# Mutations at a nanobody interface with a PTS EIIBC component

The target was the PTS system N-acetylmuramic acid-specific EIIBC component from Enterobacteriaceae.

Target sequence: MDKTAALASDILRGIGGEQNILRLENCMTRVRVEVQDDSQLDIPRLKALPGVSGYVKQGEQHQLIVGPGKAAQVVDAMRVQIAAGGVKPDDAMARTKIRGESEV

Starting nanobody, numbered sequentially along the chain: QVQLQESGGGLVQAGGSLRLSCAKSGRTSHIFGSGWFRQAPGKEREFVAAIWKIGDSTNYADSVKGRFTILRDKGMNTAYLQMNSLEPEDTAVYYCAALTRITRDVDDFDFWGQGTQVTVSS

Here is the predicted structure of the unmutated complex.
């Protein structure tokens, strides 16, 4: 996994997963995110990530400073990862085990 | 660019059912939501239903809850609107919309189809 994809994955986890996202965008230097539930953000974890040089909150927007030209690459990687996770094969994997899951 | 083409519209009796389809083409790999809107003559376009890639969740207008169901394929390339218990008040041009921004806001749909007529006779 390249460094940009690893950073994108780590940011997704640190903001509470894709299901916590209300809006995700970037400027030249920053990944900008609005979330449903601020309490799911692990800000100390996010600030410690390799490639993240800072964190700022402006209004409802959480901002991770990643540097010039990097922010778009990171958001593009996050976009790809979010798109790939829409219907996960884990439902199929989960059904290969004997469980008490009720049939619907 | 994303192009959208609706199909499945037509004339149906009150109480009947109809399924609309929305085929998307062009740059479809980054579609994060599909939506349906409608516009009756002399009225403003109104939201009907949306399905979001993020959270795999749905939203419906109050006027269609329990009667309409929005569905999608795995890749968001095709969306459907299953319309049951149709009423004359559902008569409108139905528009498919696509969201390519990473949001879950019905106001952010950025690509639109040309519309398909649904007419519900009493």
């Amino acid at each position: 996994m390249d460094k940009t994809a690893a950073l994108a994955s780590d940011i997704l986890r640190g903001i509470g997963g894709e299901q916590n996202i209300l809006r995700l965008e970037n400027c030249m230097t920053r990944v900008r995110v609005e979330v449903q539930d601020d309490s799911q953000l692990d800000i100390p974890r996010l600030k410690a990530l390799p490639g993240v040089s800072g964190y700022v909150k402006q209004g409802e927007q959480h901002q991770l400073i990643v540097g010039p030209g990097k922010a778009a690459q990171v958001v593009d990687a996050m976009r790809v990862q979010i798109a790939a996770g829409g219907v996960k094969p884990d439902d199929a994997m989960a059904r290969t085990k004997i469980r008490g899951e009720s049939e619907v | 660019q994303v192009q959208l083409q609706e199909s499945g519209g037509g004339l149906v009796q009150a109480g009947g059912s109809l399924r609309l389809s929305c085929a998307k083409s062009g740059r479809t790999s980054h579609i994060f939501g599909s939506g349906w809107f409608r516009q009756a003559p002399g009225k403003e376009r109104e939201f009907v239903a949306a399905i979001w890639k993020i959270g795999d969740s749905t939203n419906y207008a109050d006027s269609v809850k329990g009667r309409f169901t929005i569905l999608r394929d795995k890749g968001m390339n095709t969306a459907y609107l299953q319309m049951n218990s149709l009423e004359p008040e559902d008569t409108a041009v139905y528009y498919c919309a696509a969201l390519t921004r990473i949001t879950r806001d019905v106001d952010d749909f950025d690509f639109w189809g040309q519309g398909t007529q649904v007419t519900v006779s009493s």

All structures and mutational effects described here were computed, and none was measured experimentally.

## CDR1 and CDR2 at the target helices

Once F32H in CDR1 and K53W in CDR2 were introduced, the nanobody became a weaker predicted binder. In the starting design, which served as the first parent, F32 lay against target R79, I82 and A83, while K53 touched target A83 and hydrogen-bonded to its backbone. The mutant could not be placed reliably. A more polar ring at 32 or excess bulk at 53 may have suited this helix poorly, but the effects were not separated.

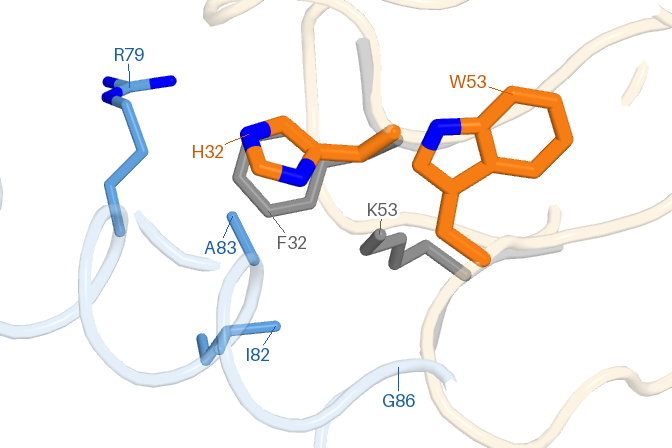
F32H and K53W are overlaid on the parent pose near target R79, I82 and A83, with old side chains in gray, new ones in orange and target residues in blue. In every panel, a dashed line is a polar contact in that particular model; a bond that most other predictions lack is treated as absent in the text.

When it came to G55S in CDR2, predicted binding got worse. The parent's glycine only grazed target Q19, and the serine mutant had no dependable pose. So slight a contact did not explain the loss, although the loop may have relied on the backbone freedom of glycine.

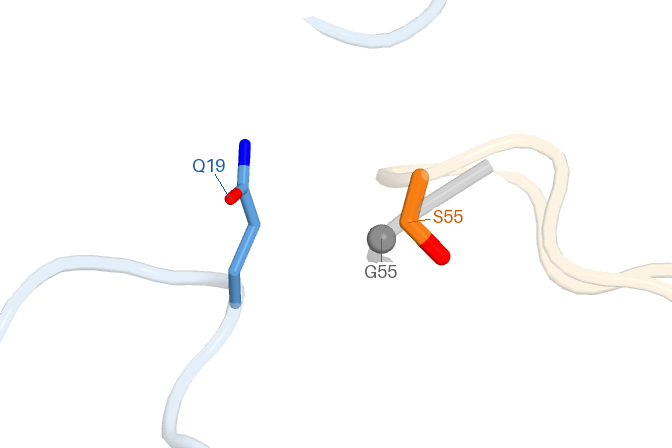
G55S is overlaid on the parent pose beside target Q19.

The sequence containing G55Q was predicted to bind more loosely than the parent. Glutamine could in principle have hydrogen-bonded to target Q19, but no reliable complex emerged. Neither a short nor a long polar side chain appeared useful here, and glycine was retained.

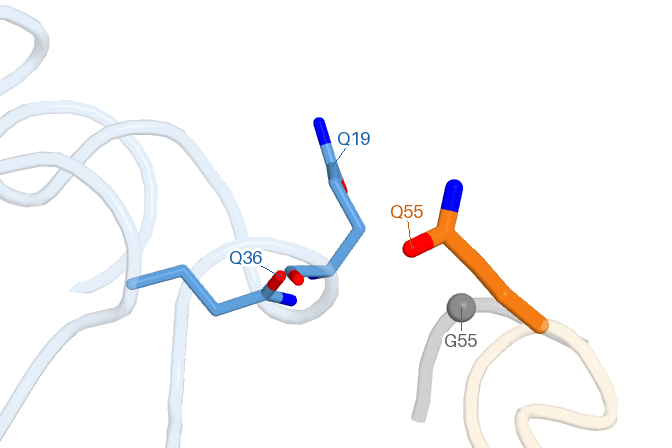
G55Q is shown with target Q19 and Q36.

With K53M introduced, the nanobody became neither a tighter nor a weaker binder in the prediction. Methionine kept the packing against target A83 but lacked lysine's hydrogen bond, and binder F32 lost contact with A83 as the pose shifted. This suggested that the charged amino group was dispensable. The parent remained unchanged.

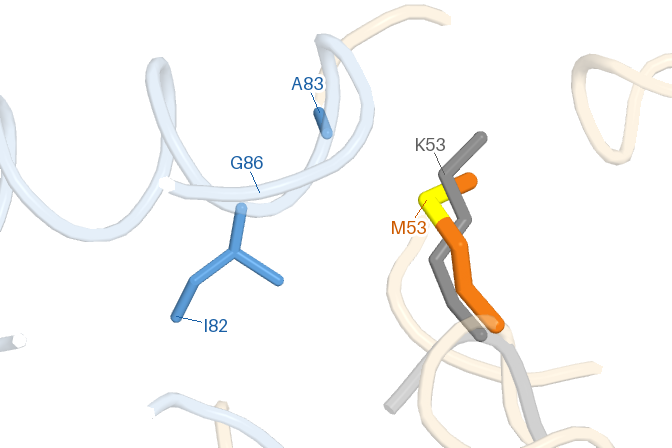
K53M is shown with target I82, A83 and G86.

For I54L in CDR2, predicted binding got better. Isoleucine had rested on target I82, whereas leucine reached both I21 and I82. In the shifted pose, binder L71 also met target I98, while F32 lost its packing on target A83 and K53 lost its hydrogen bond there. Moving the side-chain branch farther from the backbone probably gave a better fit between the target's hydrophobic isoleucines. This design became the parent.

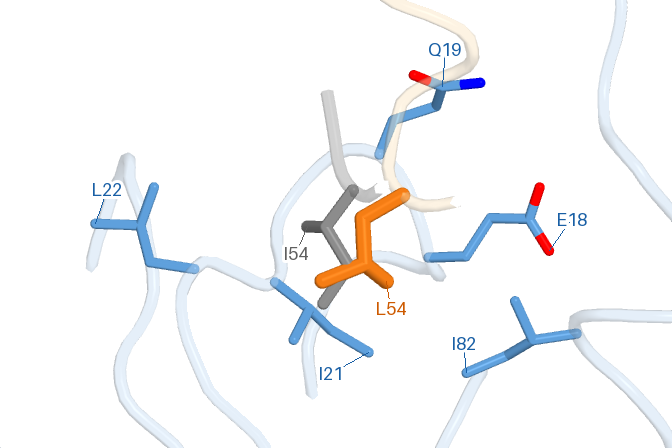
I54L is shown with target E18, Q19, I21, L22 and I82.

## The target strand and the neighboring helix

The sequence containing I102V in CDR3 was predicted to bind far more loosely. In the parent, I102 formed a backbone-to-backbone hydrogen bond with target strand residue L24 and packed against both L24 and the helical R79. The valine mutant gave no trustworthy pose and was discarded. Because valine offers the same backbone groups but is a carbon shorter, the loss pointed to a need for close side-chain packing between strand and helix.

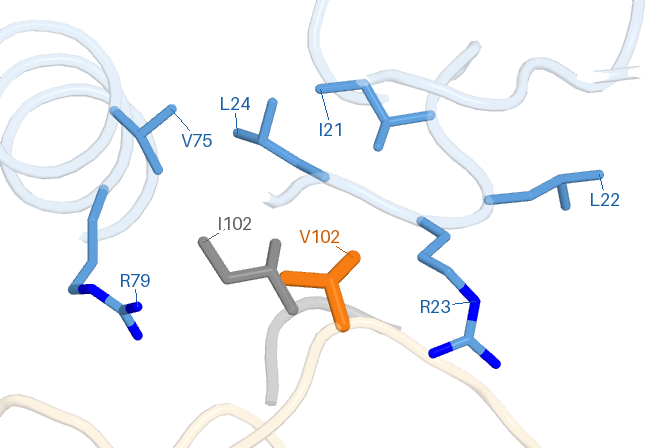
I102V is overlaid on the parent pose among target L22, R23, L24, V75 and R79.

Once K53L was introduced in CDR2, the nanobody became a tighter predicted binder. Lysine in this parent simply packed against target A83, and leucine did the same in a shifted pose, so the contacts alone did not explain the gain. Leucine may have covered the alanine methyl group with less loss of flexibility than lysine or methionine, although methionine had been tested in an earlier parent. K53L was carried forward.

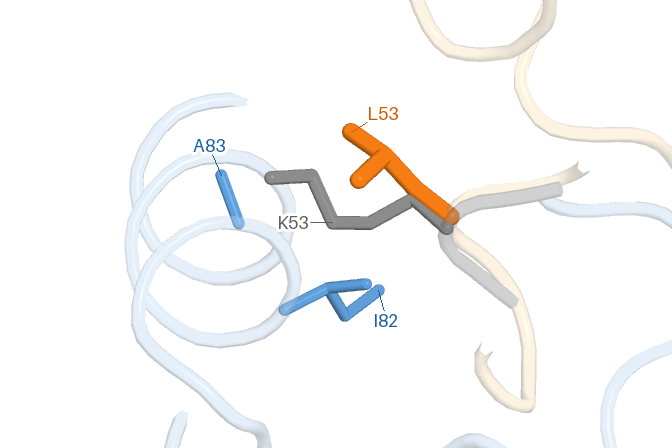
K53L is shown with target I82 and A83.

## Contacts across the CDR loops

When H30L in CDR1, D56S in CDR2 and D105R in CDR3 were combined, predicted binding got better. H30 had packed against target R79, whereas L30 hydrogen-bonded to it through the binder backbone. D56 had only brushed target R99 and G100, while S56 packed against target V87 and hydrogen-bonded to its backbone. D105 had scarcely reached target R23, and R105 formed salt bridges with target E34 and E60 despite lying near the like charge of R23.

The pose shifted, adding hydrogen bonds from the binder's T100 backbone to target R79 and from binder T103 to the backbone of target L22. Better charge pairing and hydrogen bonding plausibly both contributed, but no single mutation could be credited. All three entered the parent.

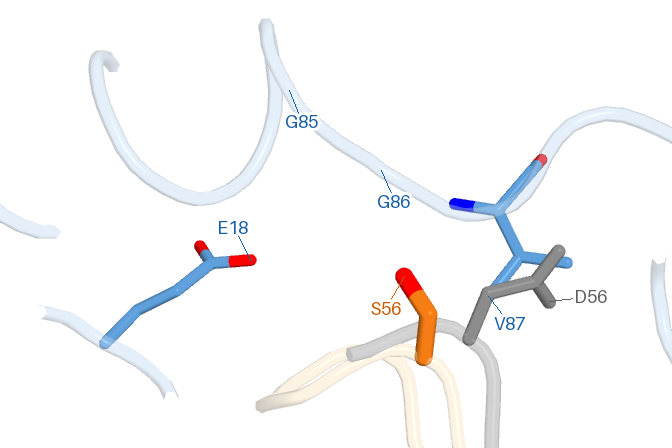
D56S is shown near target E18, G85, G86 and V87, with the old binder overlaid on the new pose.

The sequence containing G55I and I102F was computed to bind far more loosely. Binder G55 had made only glancing contact with target E18, whereas I102 sat against target L24 and R79. No reliable pose was found for the mutant, and it was dropped. A rigid aromatic ring may have crowded the space between strand and helix, although this design alone could not apportion the loss.

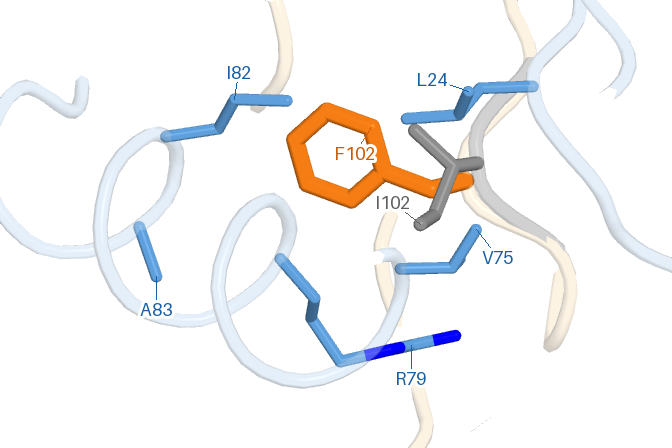
I102F is overlaid on the parent pose among target L24, V75, R79, I82 and A83.

Once L54V and S56I in CDR2 and T100E in CDR3 were introduced, the nanobody became a much weaker predicted binder. V54 touched target E18 in place of I21 and I82. I56 lay against target G86 and K88, without serine's hydrogen bond to V87, while E100 preserved the backbone hydrogen bond to target R79. The shifted pose also brought binder L30 to target A83 and binder R72 to target D90. These gains apparently could not replace the lost hydrophobic packing and hydrogen bond, though the new charge at 100 may also have mattered. The parent was kept.

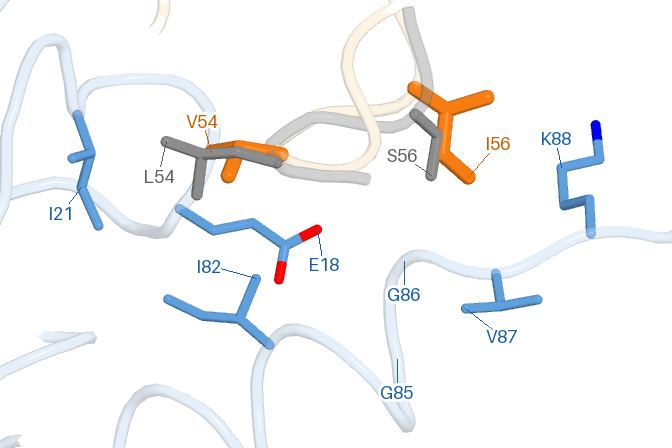
L54V and S56I are shown with target E18, I21, I82, G86, V87 and K88.

As for G55I alone, predicted binding got worse, and the design was set aside. Glycine's marginal contact with target E18 gave way to an isoleucine with no persistent target contact, although binder R104 gained a hydrogen bond to target Q36 as the pose moved. The branched side chain may have constrained CDR2 without adding packing. The loss was smaller than with G55I and I102F together, suggesting that phenylalanine had carried its own penalty.

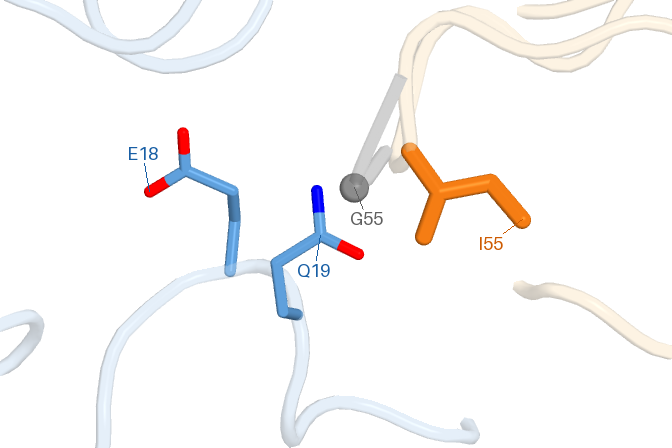
G55I is shown with target E18 and Q19.

## CDR2 and the charged residues of CDR3

The sequence containing S56F, R104Y and R105E was predicted to bind far more loosely. In the parent, S56 bonded to the backbone of target V87, and R105 paired with target E34 and E60. Binder R104 packed against target Q19, hydrogen-bonded to the Q19 and I21 backbones, and paired its own backbone with that of L22. The mutant could not be positioned with confidence and was rejected. Phenylalanine lacks serine's hydroxyl, tyrosine cannot reproduce arginine's array of donors, and glutamate would face acidic partners, so any of these could have contributed.

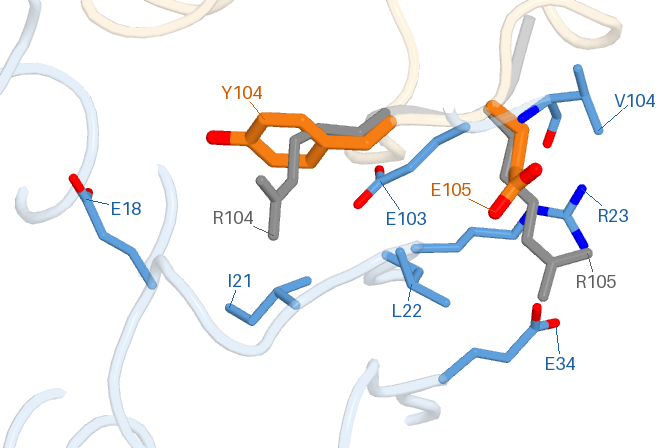
R104Y and R105E are overlaid on the parent pose near target E18, I21, L22, R23 and E34.

With N59S in CDR2 and V106A and D108N in CDR3 introduced, the nanobody became a much weaker binder in the prediction. Neither N59 nor V106 had made a stable target contact, whereas D108 had formed a salt bridge with target R23. The mutant lacked a dependable pose and was not kept. Loss of that charge pair was the simplest explanation, but the other mutations could have altered loop shape.

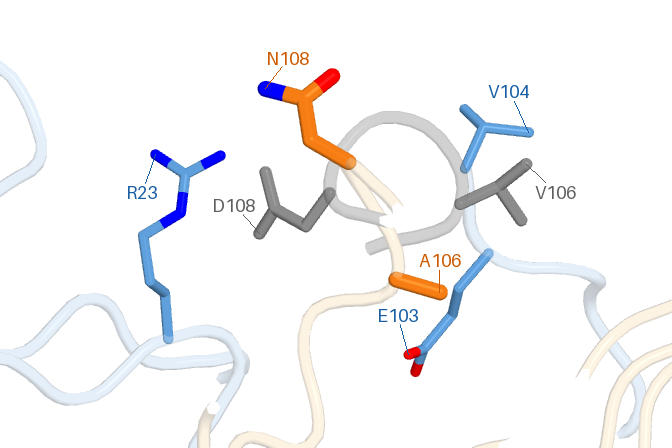
D108N and V106A are overlaid on the parent pose near target R23, E103 and V104.

## CDR2 beside target E18 and Q19

When it came to I51F together with G55I, predicted binding got better. Binder position 51 had no lasting target contact before or after, but I55 now packed against target Q19, where glycine had only skimmed E18. The pose shifted, and binder L54 and R104 gained packing against target E18 and L22, respectively. Because G55I alone had been unfavorable in the same parent, F51 may have repositioned CDR2 so that isoleucine could reach the target. I51F was not tested alone, and both mutations were carried forward.

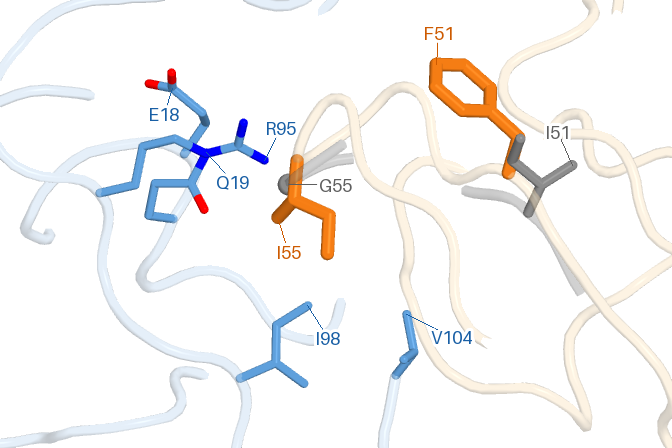
I51F and G55I are shown with target E18, Q19, R95 and I98.

The sequence containing L54W was predicted to bind more loosely. Leucine had contacted target E18, I21 and I82. Tryptophan kept E18 and hydrogen-bonded to the I21 backbone, but no longer packed on either isoleucine. In the altered pose, binder F32 gained target A83 and binder I102 gained target I21 and I82, while the hydrogen bonds from L30 to target R79 and from T103 to target L22 disappeared. The large ring probably displaced the binder at a net cost, and leucine was retained.

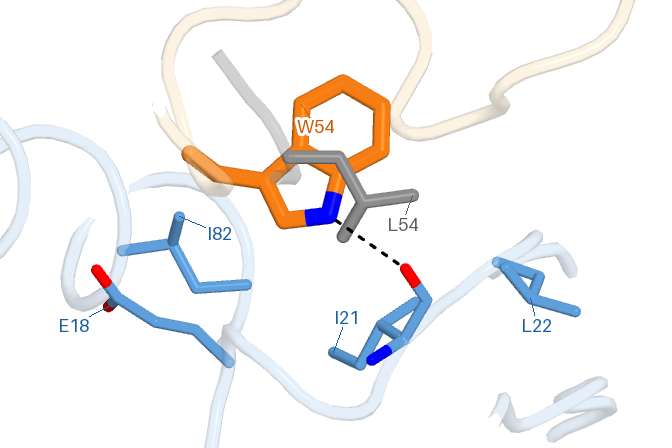
L54W is shown near target E18, I21, L22 and I82, with the old binder overlaid on the new pose.

## The CDR3 threonines

Once T100P was introduced, the nanobody became a far weaker predicted binder. T100 had hydrogen-bonded through its backbone to target R79, and the proline mutant yielded no credible pose. Proline restricts backbone geometry and lacks an amide hydrogen, so it may have distorted the stretch of CDR3 leading to I102. The mutation was not kept.

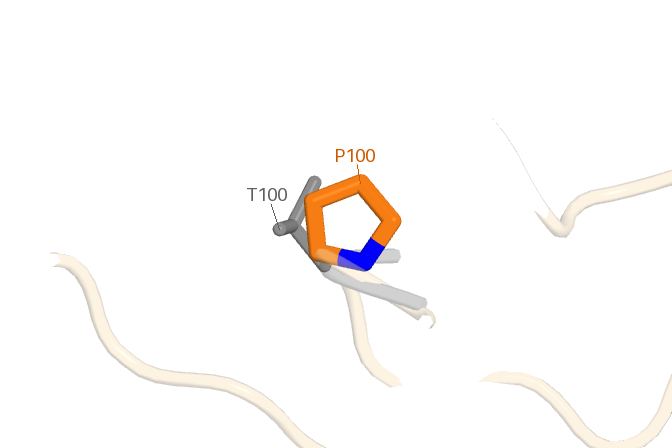
T100P is overlaid on the parent pose, with no target residue close enough to be drawn.

In the case of T103G, predicted binding got worse. Threonine had hydrogen-bonded to the backbone of target L22 and lain against R23, whereas glycine hardly touched either. The pose shifted, and binder R101 lost its salt bridge with target E25. Removing the side chain probably both cost direct contacts and loosened CDR3 along the strand, and the parent was retained.

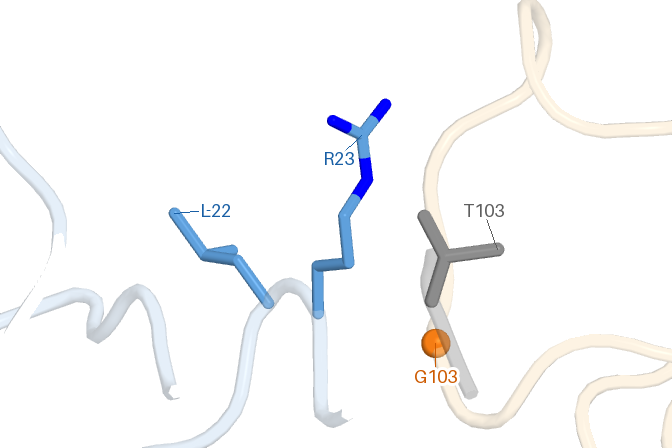
T103G is shown beside target L22 and R23, with the old binder overlaid on the new pose.

## The complete interface

The best design carried H30L, I51F, K53L, I54L, G55I, D56S and D105R. It was predicted to bind far better than the starting nanobody, and its interface was modelled with confidence.

Final sequence: QVQLQESGGGLVQAGGSLRLSCAKSGRTSLIFGSGWFRQAPGKEREFVAAFWLLISSTNYADSVKGRFTILRDKGMNTAYLQMNSLEPEDTAVYYCAALTRITRRVDDFDFWGQGTQVTVSS

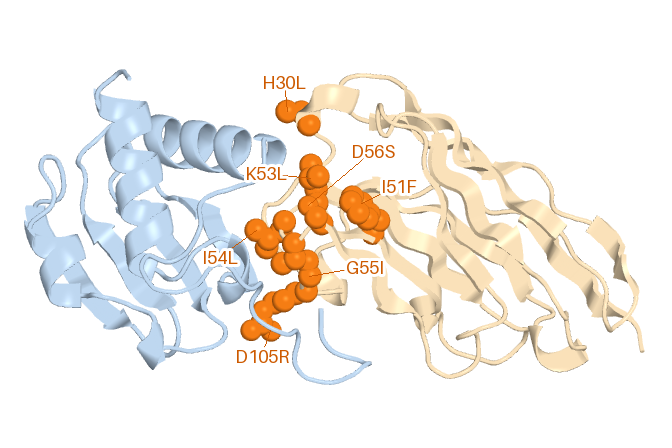
The final complex is shown with the target in pale blue, the binder in pale orange and side chains that differ from the start as orange spheres.

The predictions favored a CDR3 that paired its backbone with the target strand at L22 and L24. Isoleucine was preferred at binder position 102, between target L24 and R79, and threonine at 103 supplied both packing and a hydrogen bond. Binder R104 engaged the target's Q19 and I21 backbones as well as Q36. Complementary charges surrounded this segment, with binder R101, R105 and D108 meeting target E25, E34 and R23, respectively, and framework K65 meeting target E101. The individual contributions of these charged residues were not isolated.

At the target helices, the predictions favored medium-sized aliphatic side chains in CDR2: leucine at 53 against target A83, leucine at 54 against target E18, I21 and I82, and isoleucine at 55 against target Q19, the last only alongside binder F51. The binder's aromatic F32 covered target R79 and I82, while the backbones of L30 and T100 held R79.

The predictions disfavored a smaller or aromatic residue at binder position 102, proline at 100, glycine at 103, tryptophan at 54, and each replacement tried for G55 on its own. Combinations that shortened L54, replaced R104 and R105, or neutralized D108 were also strongly disfavored.